# Designing a minibinder against a bacterial DUF6664 protein

The target is a DUF6664 domain-containing protein from bacteria.

Target sequence: MNSLEKTDFYDLVERIKDSFMEIDSEIMVDLKKQDEEYADMCQELGEMESRYPFILEVTEGSGAISLTAKEHEIVRQYMSRMFEKETIERCQIYFRGHTDGYAYLKEIGVV

Starting binder: MISRKIERKLLRLASEIADAIENGKGDDPFLKKEVERMLKKFSPPEIEAFLRLIEHQLKYRRQ

Predicted structure:
Amino acid sequence: MNSLEKTDFYDLVERIKDSFMEIDSEIMVDLKKQDEEYADMCQELGEMESRYPFILEVTEGSGAISLTAKEHEIVRQYMSRMFEKETIERCQIYFRGHTDGYAYLKEIGVV
Amino acid sequence: MISRKIERKLLRLASEIADAIENGKGDDPFLKKEVERMLKKFSPPEIEAFLRLIEHQLKYRRQ
């Protein structure tokens, strides 16, 4: 490997970190098109956020808020469903890493 | 440097905005209120990342 490729390798780690949000975003778009269950989860979560504004105040806000027992249960249900959705996303990111790895090897002629 | 927690917020909002634009619902009051809250709360680099994500998603969806 020549010195230019070595310089690109050190920058590659930084470029991957800089582009991960875009990759994460692409995974969400693809899943929404390809996986009806995922799309339904997205719709359900969005409807909960709209109906129960305290959800986003709890999960994304910066102050303390008081919740009734009913409101607390609603937040718990939201977080559980969000965790399931994010698990699907995490699995897809893992697969994307493998397909990107294969594409790279193919590009440089190893496979 | 944007924390992973803030990245998740930006991704969620960017996705909702892109969805709304594609569905002709860019005037949704709930979405506008969330964008206004975000603009007051986040730093200029975070806002730049947010706008960049919206643009990226809109472009990616057209492919």

All structures and binding outcomes described here come from computational prediction, not measurement.

## Helix 3 and the start of helix 1

Problem: How does A49→W/Y60→K, in binder helix 3, compare with the starting design?

Solution: It underperforms in silico, so the start remains the running best. One aromatic side chain is added and another removed, but neither design is placed reliably on the target, so contacts cannot explain the result.

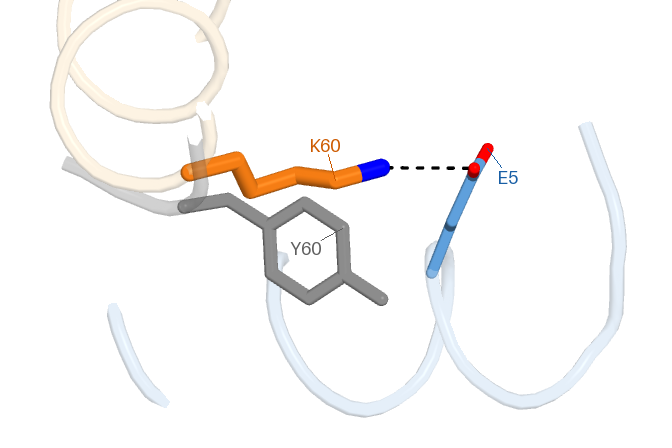
Y60→K near target E5, with the old binder overlaid on the new pose, the old side chain gray, the new one orange and the target residue blue. The close-ups each come from a single predicted structure, whose polar contacts are dashed; the discussion ignores those that don't recur across predictions.

Problem: What comes of R4→Y/H56→F, in helices 1 and 3?

Solution: The variant underperforms the start in silico. Both side chains become less polar, and the binder's position stays uncertain.

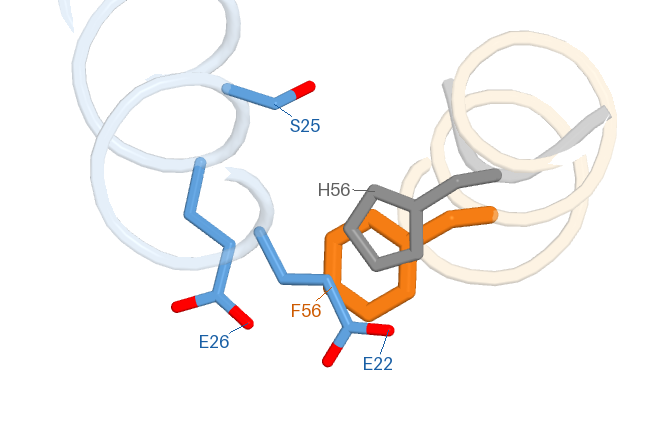
H56→F beside target E22, S25 and E26.

Problem: How does K9→N/R52→Y, in the same two helices, fare?

Solution: In silico, it underperforms the start. Losing two positive charges might be costly against an acidic target, but there is no trustworthy arrangement to check this against.

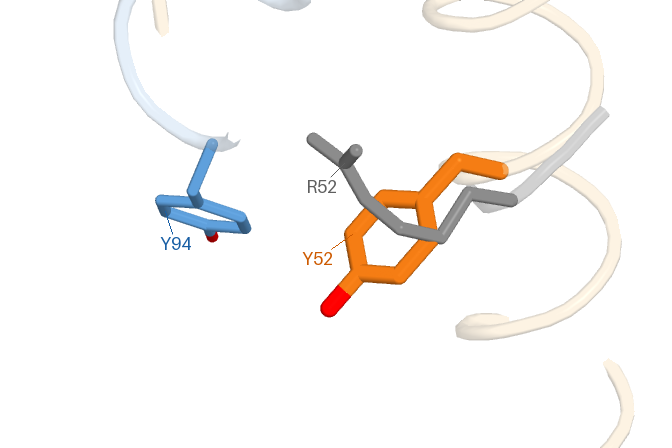
R52→Y near target Y94, with the old binder overlaid on the new pose.

Problem: What does L53→Y/R61→E do in helix 3?

Solution: This pair also underperforms in silico and is dropped. It enlarges one side chain and reverses the charge of another, without settling where the binder sits.

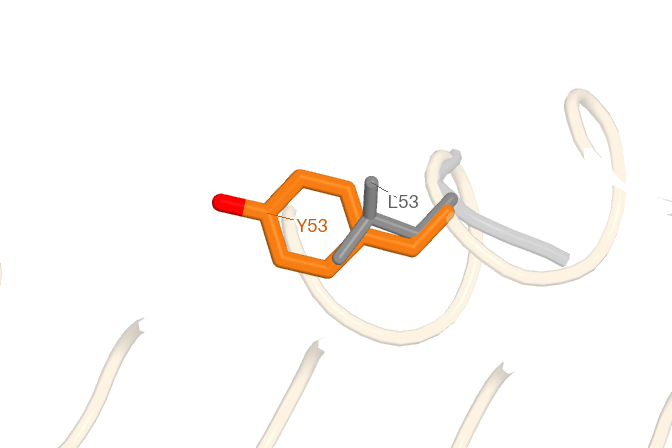
L53→Y, with the old binder overlaid on the new pose and no target residue close enough to draw.

## Positions across the three helices

Problem: What follows from L11→V/E34→K, in helices 1 and 2?

Solution: The variant outperforms the start in silico and becomes the running best. The binder now has a well-defined position. Its V11 nestles among target M21, D24, S25 and M28, while its K34 forms a salt bridge with target E49 and lies against L56. The smaller valine may fit its spot better, and lysine offers attraction where glutamate could be repelled, but their contributions cannot be separated.

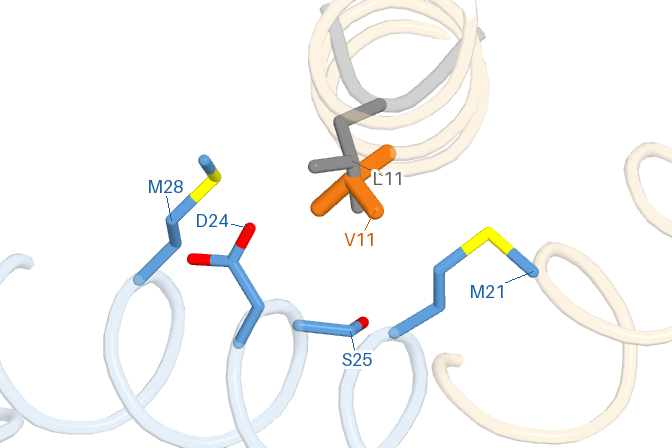
L11→V among target M21, D24, S25 and M28.

Problem: How does H56→F, in helix 3, perform alone on this design?

Solution: It roughly ties with the running best in silico and is not kept. Binder H56 rests against target E22 and E26, hydrogen bonding to the latter. Phenylalanine gives up that bond and adds contact with target S25, while binder L53 loses touch with E22. The gains and losses may cancel.

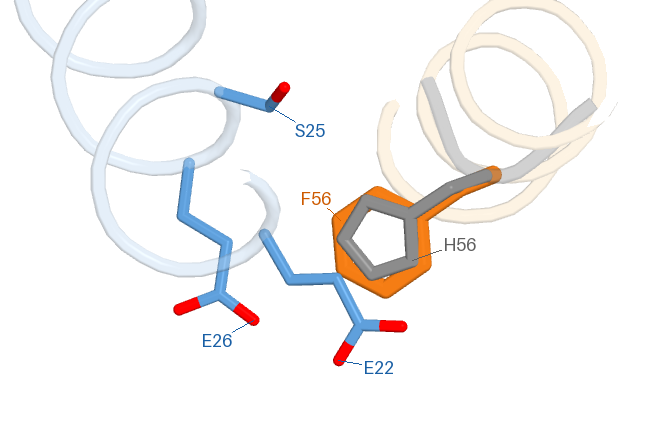
H56→F facing target E22, S25 and E26.

Problem: What is the effect of E7→Y/Y60→K, in helices 1 and 3?

Solution: The variant underperforms in silico. Beforehand, binder E7 touches target M21, and binder Y60 lies across target E26, V29 and D30, with a hydrogen bond to D30. Afterward, the binder can no longer be placed reliably. Losing the ring at position 60 or crowding position 7 could be responsible.

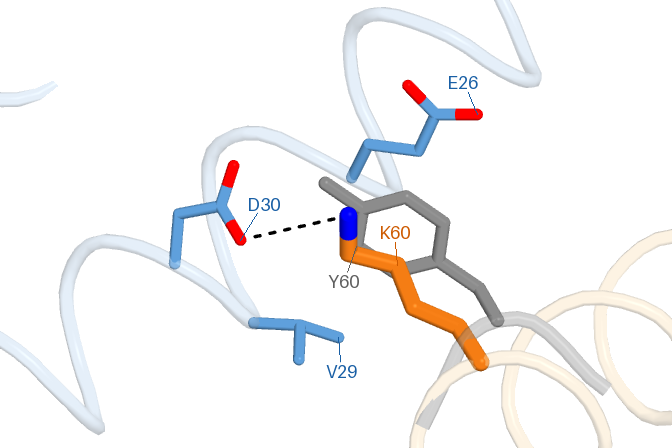
Y60→K with target E26, V29 and D30.

## Helices 1 and 2 and the acidic surface

Problem: Where does E7→Q/R37→F, in helices 1 and 2, leave the design?

Solution: It outperforms the running best in silico, and both substitutions are carried forward. Binder Q7 keeps the contact with target M21 while shedding a negative charge. Binder position 37 trades a salt bridge with target E57 for a ring spread over L56, E57, E60 and G61. Reduced repulsion or broader packing could account for the gain.

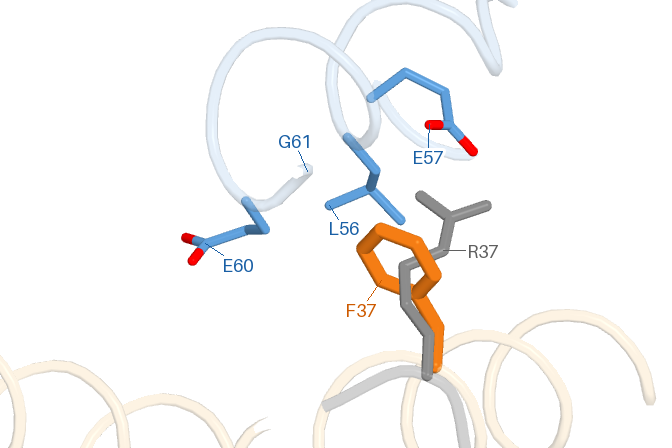
R37→F against target L56, E57, E60 and G61.

Problem: What happens with R8→E/M38→N, again in helices 1 and 2?

Solution: This variant underperforms in silico. Binder R8 forms salt bridges with target D24 and E89, whereas E8 loses both and sits near the similarly charged target E86. Binder N38 only grazes target E60, which methionine rests against, and binder F37 parts from target E57. Binder R4 picks up target F20 and a salt bridge to D24, apparently too little to compensate. The charge reversal is a plausible cause, though it is not tested alone.

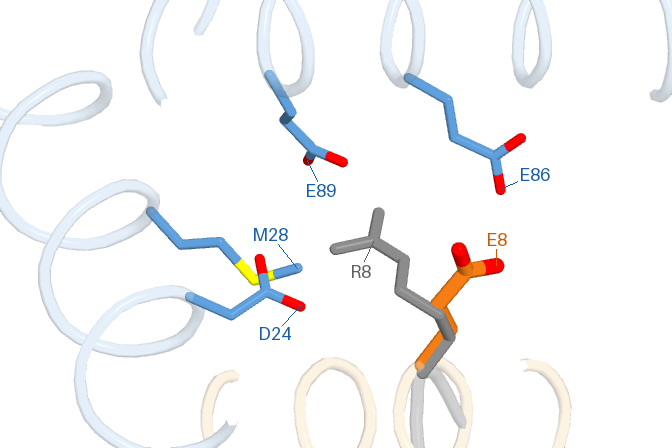
R8→E with target D24, M28, E86 and E89.

Problem: How does the design respond to F37→L in helix 2?

Solution: It performs about the same in silico, and F37 stays. Leucine merely brushes target L56 and E60, where the ring covers both along with E57 and G61. The ring's extra contacts therefore seem to add little to predicted binding.

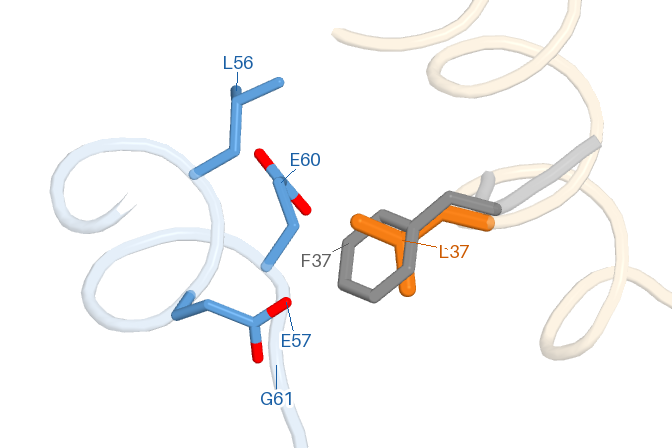
F37→L beside target L56, E57, E60 and G61.

## Around target F20–E26 and E49–E60

Problem: What results from R4→F/H56→F, in helices 1 and 3?

Solution: In silico, the pair outperforms the running best and replaces it. Binder R4 has no consistent partner, whereas F4 meets target F20, pairing two hydrophobic rings. Binder F56 again exchanges the hydrogen bond to target E26 for packing across E22, S25 and E26. Since H56→F alone made little difference earlier, it is tempting to credit F4, but the substitutions may depend on each other.

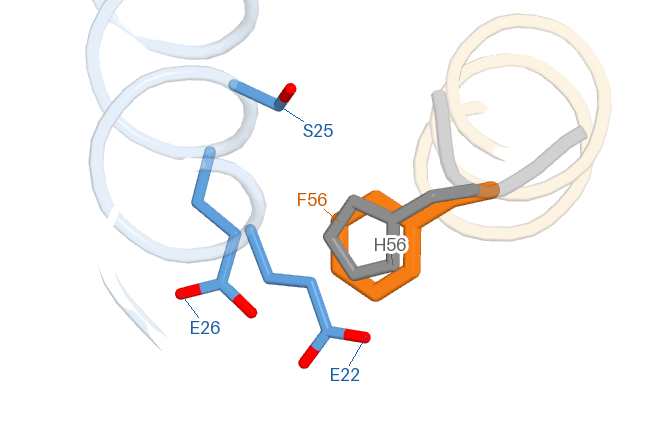
H56→F alongside target E22, S25 and E26.

Problem: What does M38→A do in helix 2?

Solution: It underperforms in silico, so methionine is retained. Binder M38 leans on target E60, while alanine makes no lasting contact, and binder F37 also loses target E57. The same secondary loss accompanied the variant carrying N38, suggesting that methionine both fills space and supports its neighbor.

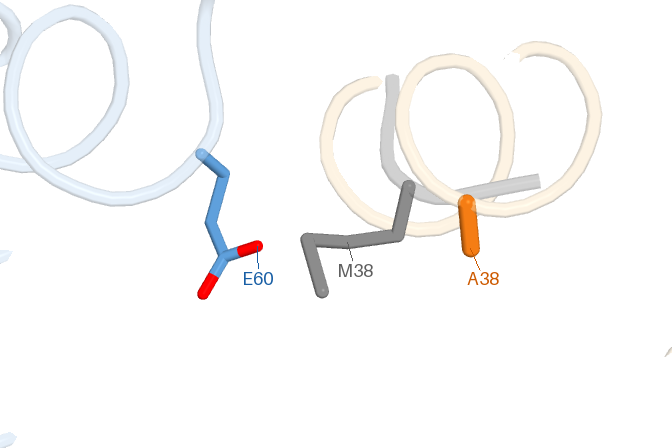
M38→A opposite target E60.

Problem: How does K5→E/F30→H, in helices 1 and 2, compare?

Solution: The variant is about level with the running best in silico and is not adopted. Binder position 5 stays free of regular target contact with either charge. Binder H30 keeps the contact that F30 makes with target S50 but loses the one with E49. Both sites appear to tolerate these changes.

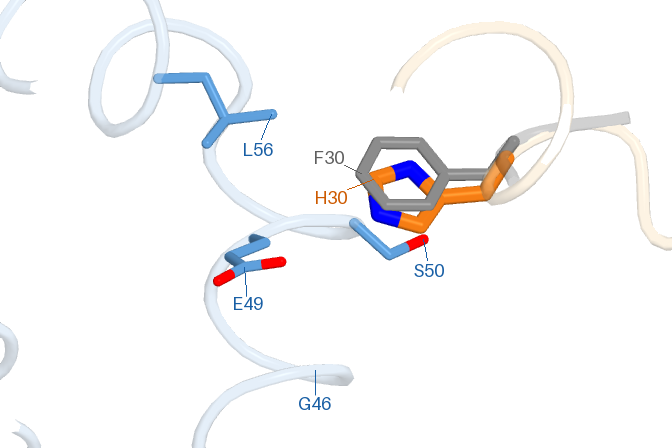
F30→H near target G46, E49, S50 and L56.

Problem: What is the outcome of L10→F/K41→A, in the same helices?

Solution: It underperforms in silico by a wide margin. Binder F10 makes fuller contact with target M21 than leucine does. Alanine, however, removes both the salt bridge from binder K41 to target E60 and the hydrogen bond to that residue's backbone. Binder Q57 also loses target V29. The lysine looks like an anchor, although the bulkier F10 could also be shifting the binder.

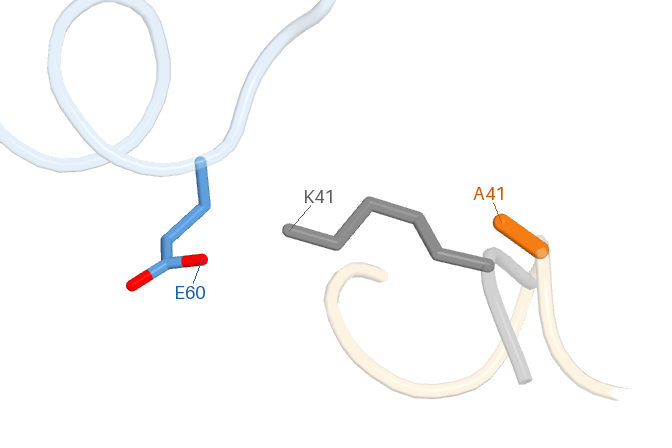
K41→A opposite target E60.

## The end of helix 3 and accompanying sites

Problem: How does F56→I/Y60→T, in helix 3, turn out?

Solution: The variant heavily underperforms the running best in silico. Binder I56 keeps target E22 but loses S25 and E26. Binder T60 keeps target V29 but loses E26 and D30, hydrogen bond included. Elsewhere, binder R52 gains a salt bridge with target E22, and binder R61 approaches the positive target K32. These smaller, beta-branched residues probably cannot cover the surface as the rings do, and they generally suit helices less well than unbranched ones.

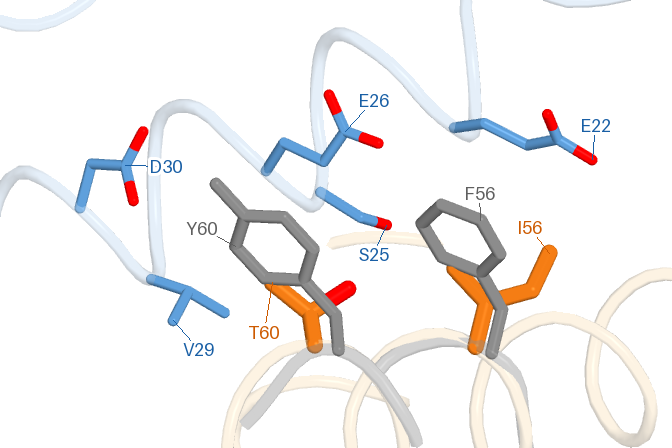
F56→I/Y60→T along target E22, S25, E26, V29 and D30.

Problem: What does F37→R/R61→M, in helices 2 and 3, bring?

Solution: Performance in silico is essentially unchanged, and the running best stands. Binder R37 only skims target L56 and E57, where F37 sits against both and E60. Binder M61 keeps arginine's contact with target V29, and its backbone gains a hydrogen bond to target K33. Two neutral changes or two opposing ones would both fit.

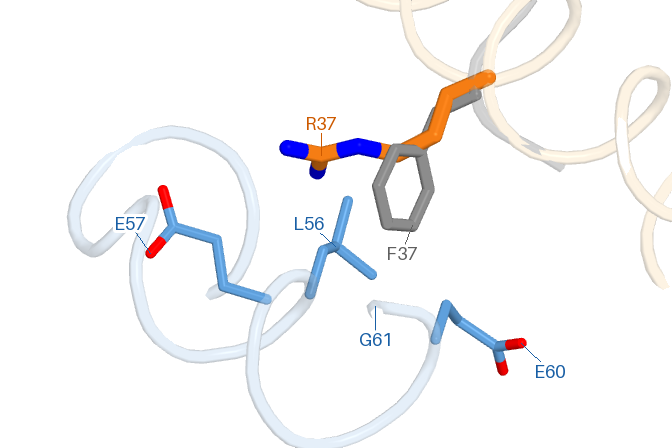
F37→R with target L56, E57, E60 and G61.

Problem: What happens when F56→H restores the original residue in helix 3?

Solution: The reversal underperforms in silico, so F56 stays. Histidine regains its hydrogen bond to target E26 and still touches E22, but loses S25. Phenylalanine is thus preferred here, although the two were comparable earlier. Its value seems to depend on the rest of the binder, which has since acquired F4, Q7 and F37.

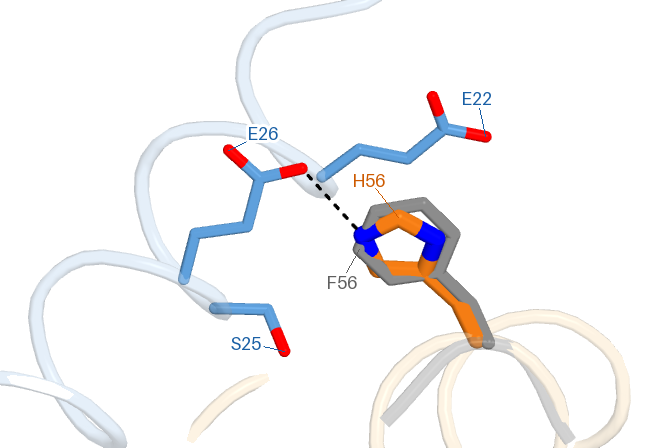
F56→H facing target E22, S25 and E26.

Problem: How does Q7→T/Y60→Q, in helices 1 and 3, fare?

Solution: It greatly underperforms in silico. Binder T7 keeps target M21 and adds F20. Binder Q60 still reaches target E26 and V29 but loses both packing and hydrogen bonding with D30, and binder R61 again nears the like charge of target K32. Every variant replacing Y60 has done worse, which points to the tyrosine, though each carries a second substitution.

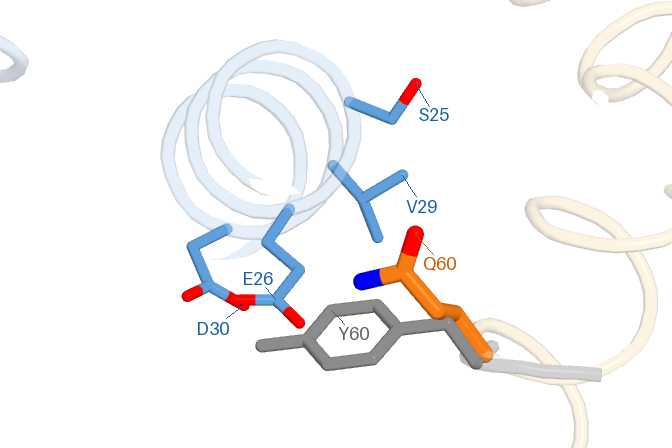
Y60→Q beside target S25, E26, V29 and D30.

Problem: What does R61→M do by itself, at the end of helix 3?

Solution: It outperforms the running best in silico and is kept. Like arginine, methionine touches target V29, and the binder backbone here adds a hydrogen bond to target K33. Removing a positive charge near target K32 and K33 may also help. In hindsight, F37→R probably offset this benefit when the two came together.

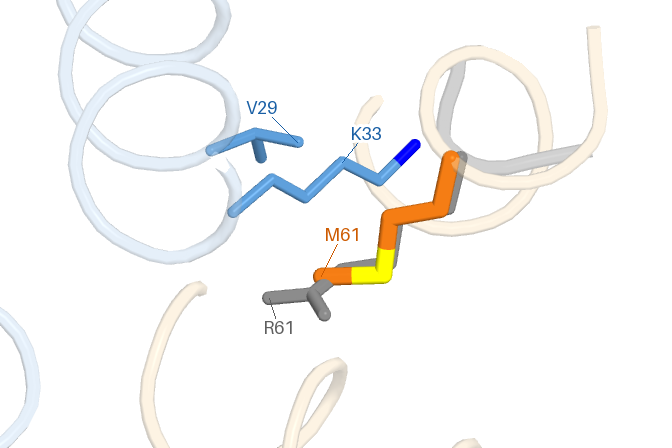
R61→M next to target V29 and K33.

## The whole interface

The best design overall carries R4→F/E7→Q/L11→V/E34→K/R37→F/H56→F/R61→M. It far outperforms the start in silico, and its interface is predicted with confidence.

Final binder: MISFKIQRKLVRLASEIADAIENGKGDDPFLKKKVEFMLKKFSPPEIEAFLRLIEFQLKYMRQ

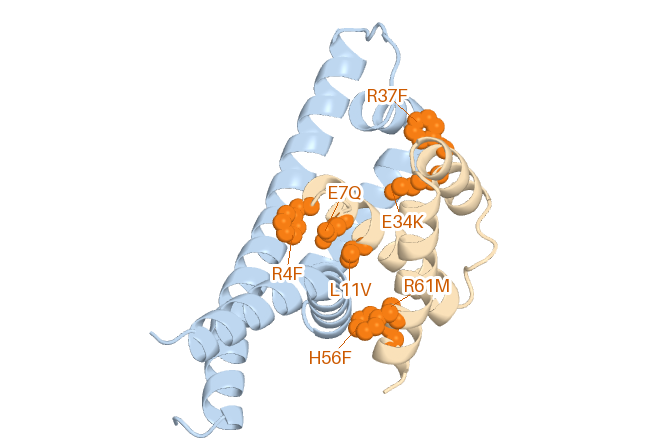
The final complex, with the target pale blue, the binder pale orange and side chains that differ from the start shown as orange spheres.

In binder helix 1, the predictions favor uncharged side chains against the target stretch from F20 to M28: an aromatic at position 4, glutamine at 7 and a compact valine at 11, though each arrived with another substitution. Beside them, binder R8 supplies a positive charge for target D24 and E89. Binder K9, R12 and D19 add modelled salt bridges to target E60, E86 and K32, respectively, none tested individually.

In helix 2, they favor lysines at 34 and 41, facing target E49 and E60, and a long hydrophobic side chain such as methionine at 38. Either phenylalanine or leucine serves at 37.

In helix 3, they favor rings lying along the target from E22 to D30: phenylalanine at 56, at least in the later designs, and a hydrogen-bonding tyrosine at 60. At 61, near the target's lysines, neutral methionine is preferred to arginine.

The changes to avoid, as far as these predictions show, are shortening binder M38 and, on the evidence of paired substitutions, making position 8 acidic, removing K41, or replacing the rings at 56 and 60 with nonaromatic side chains.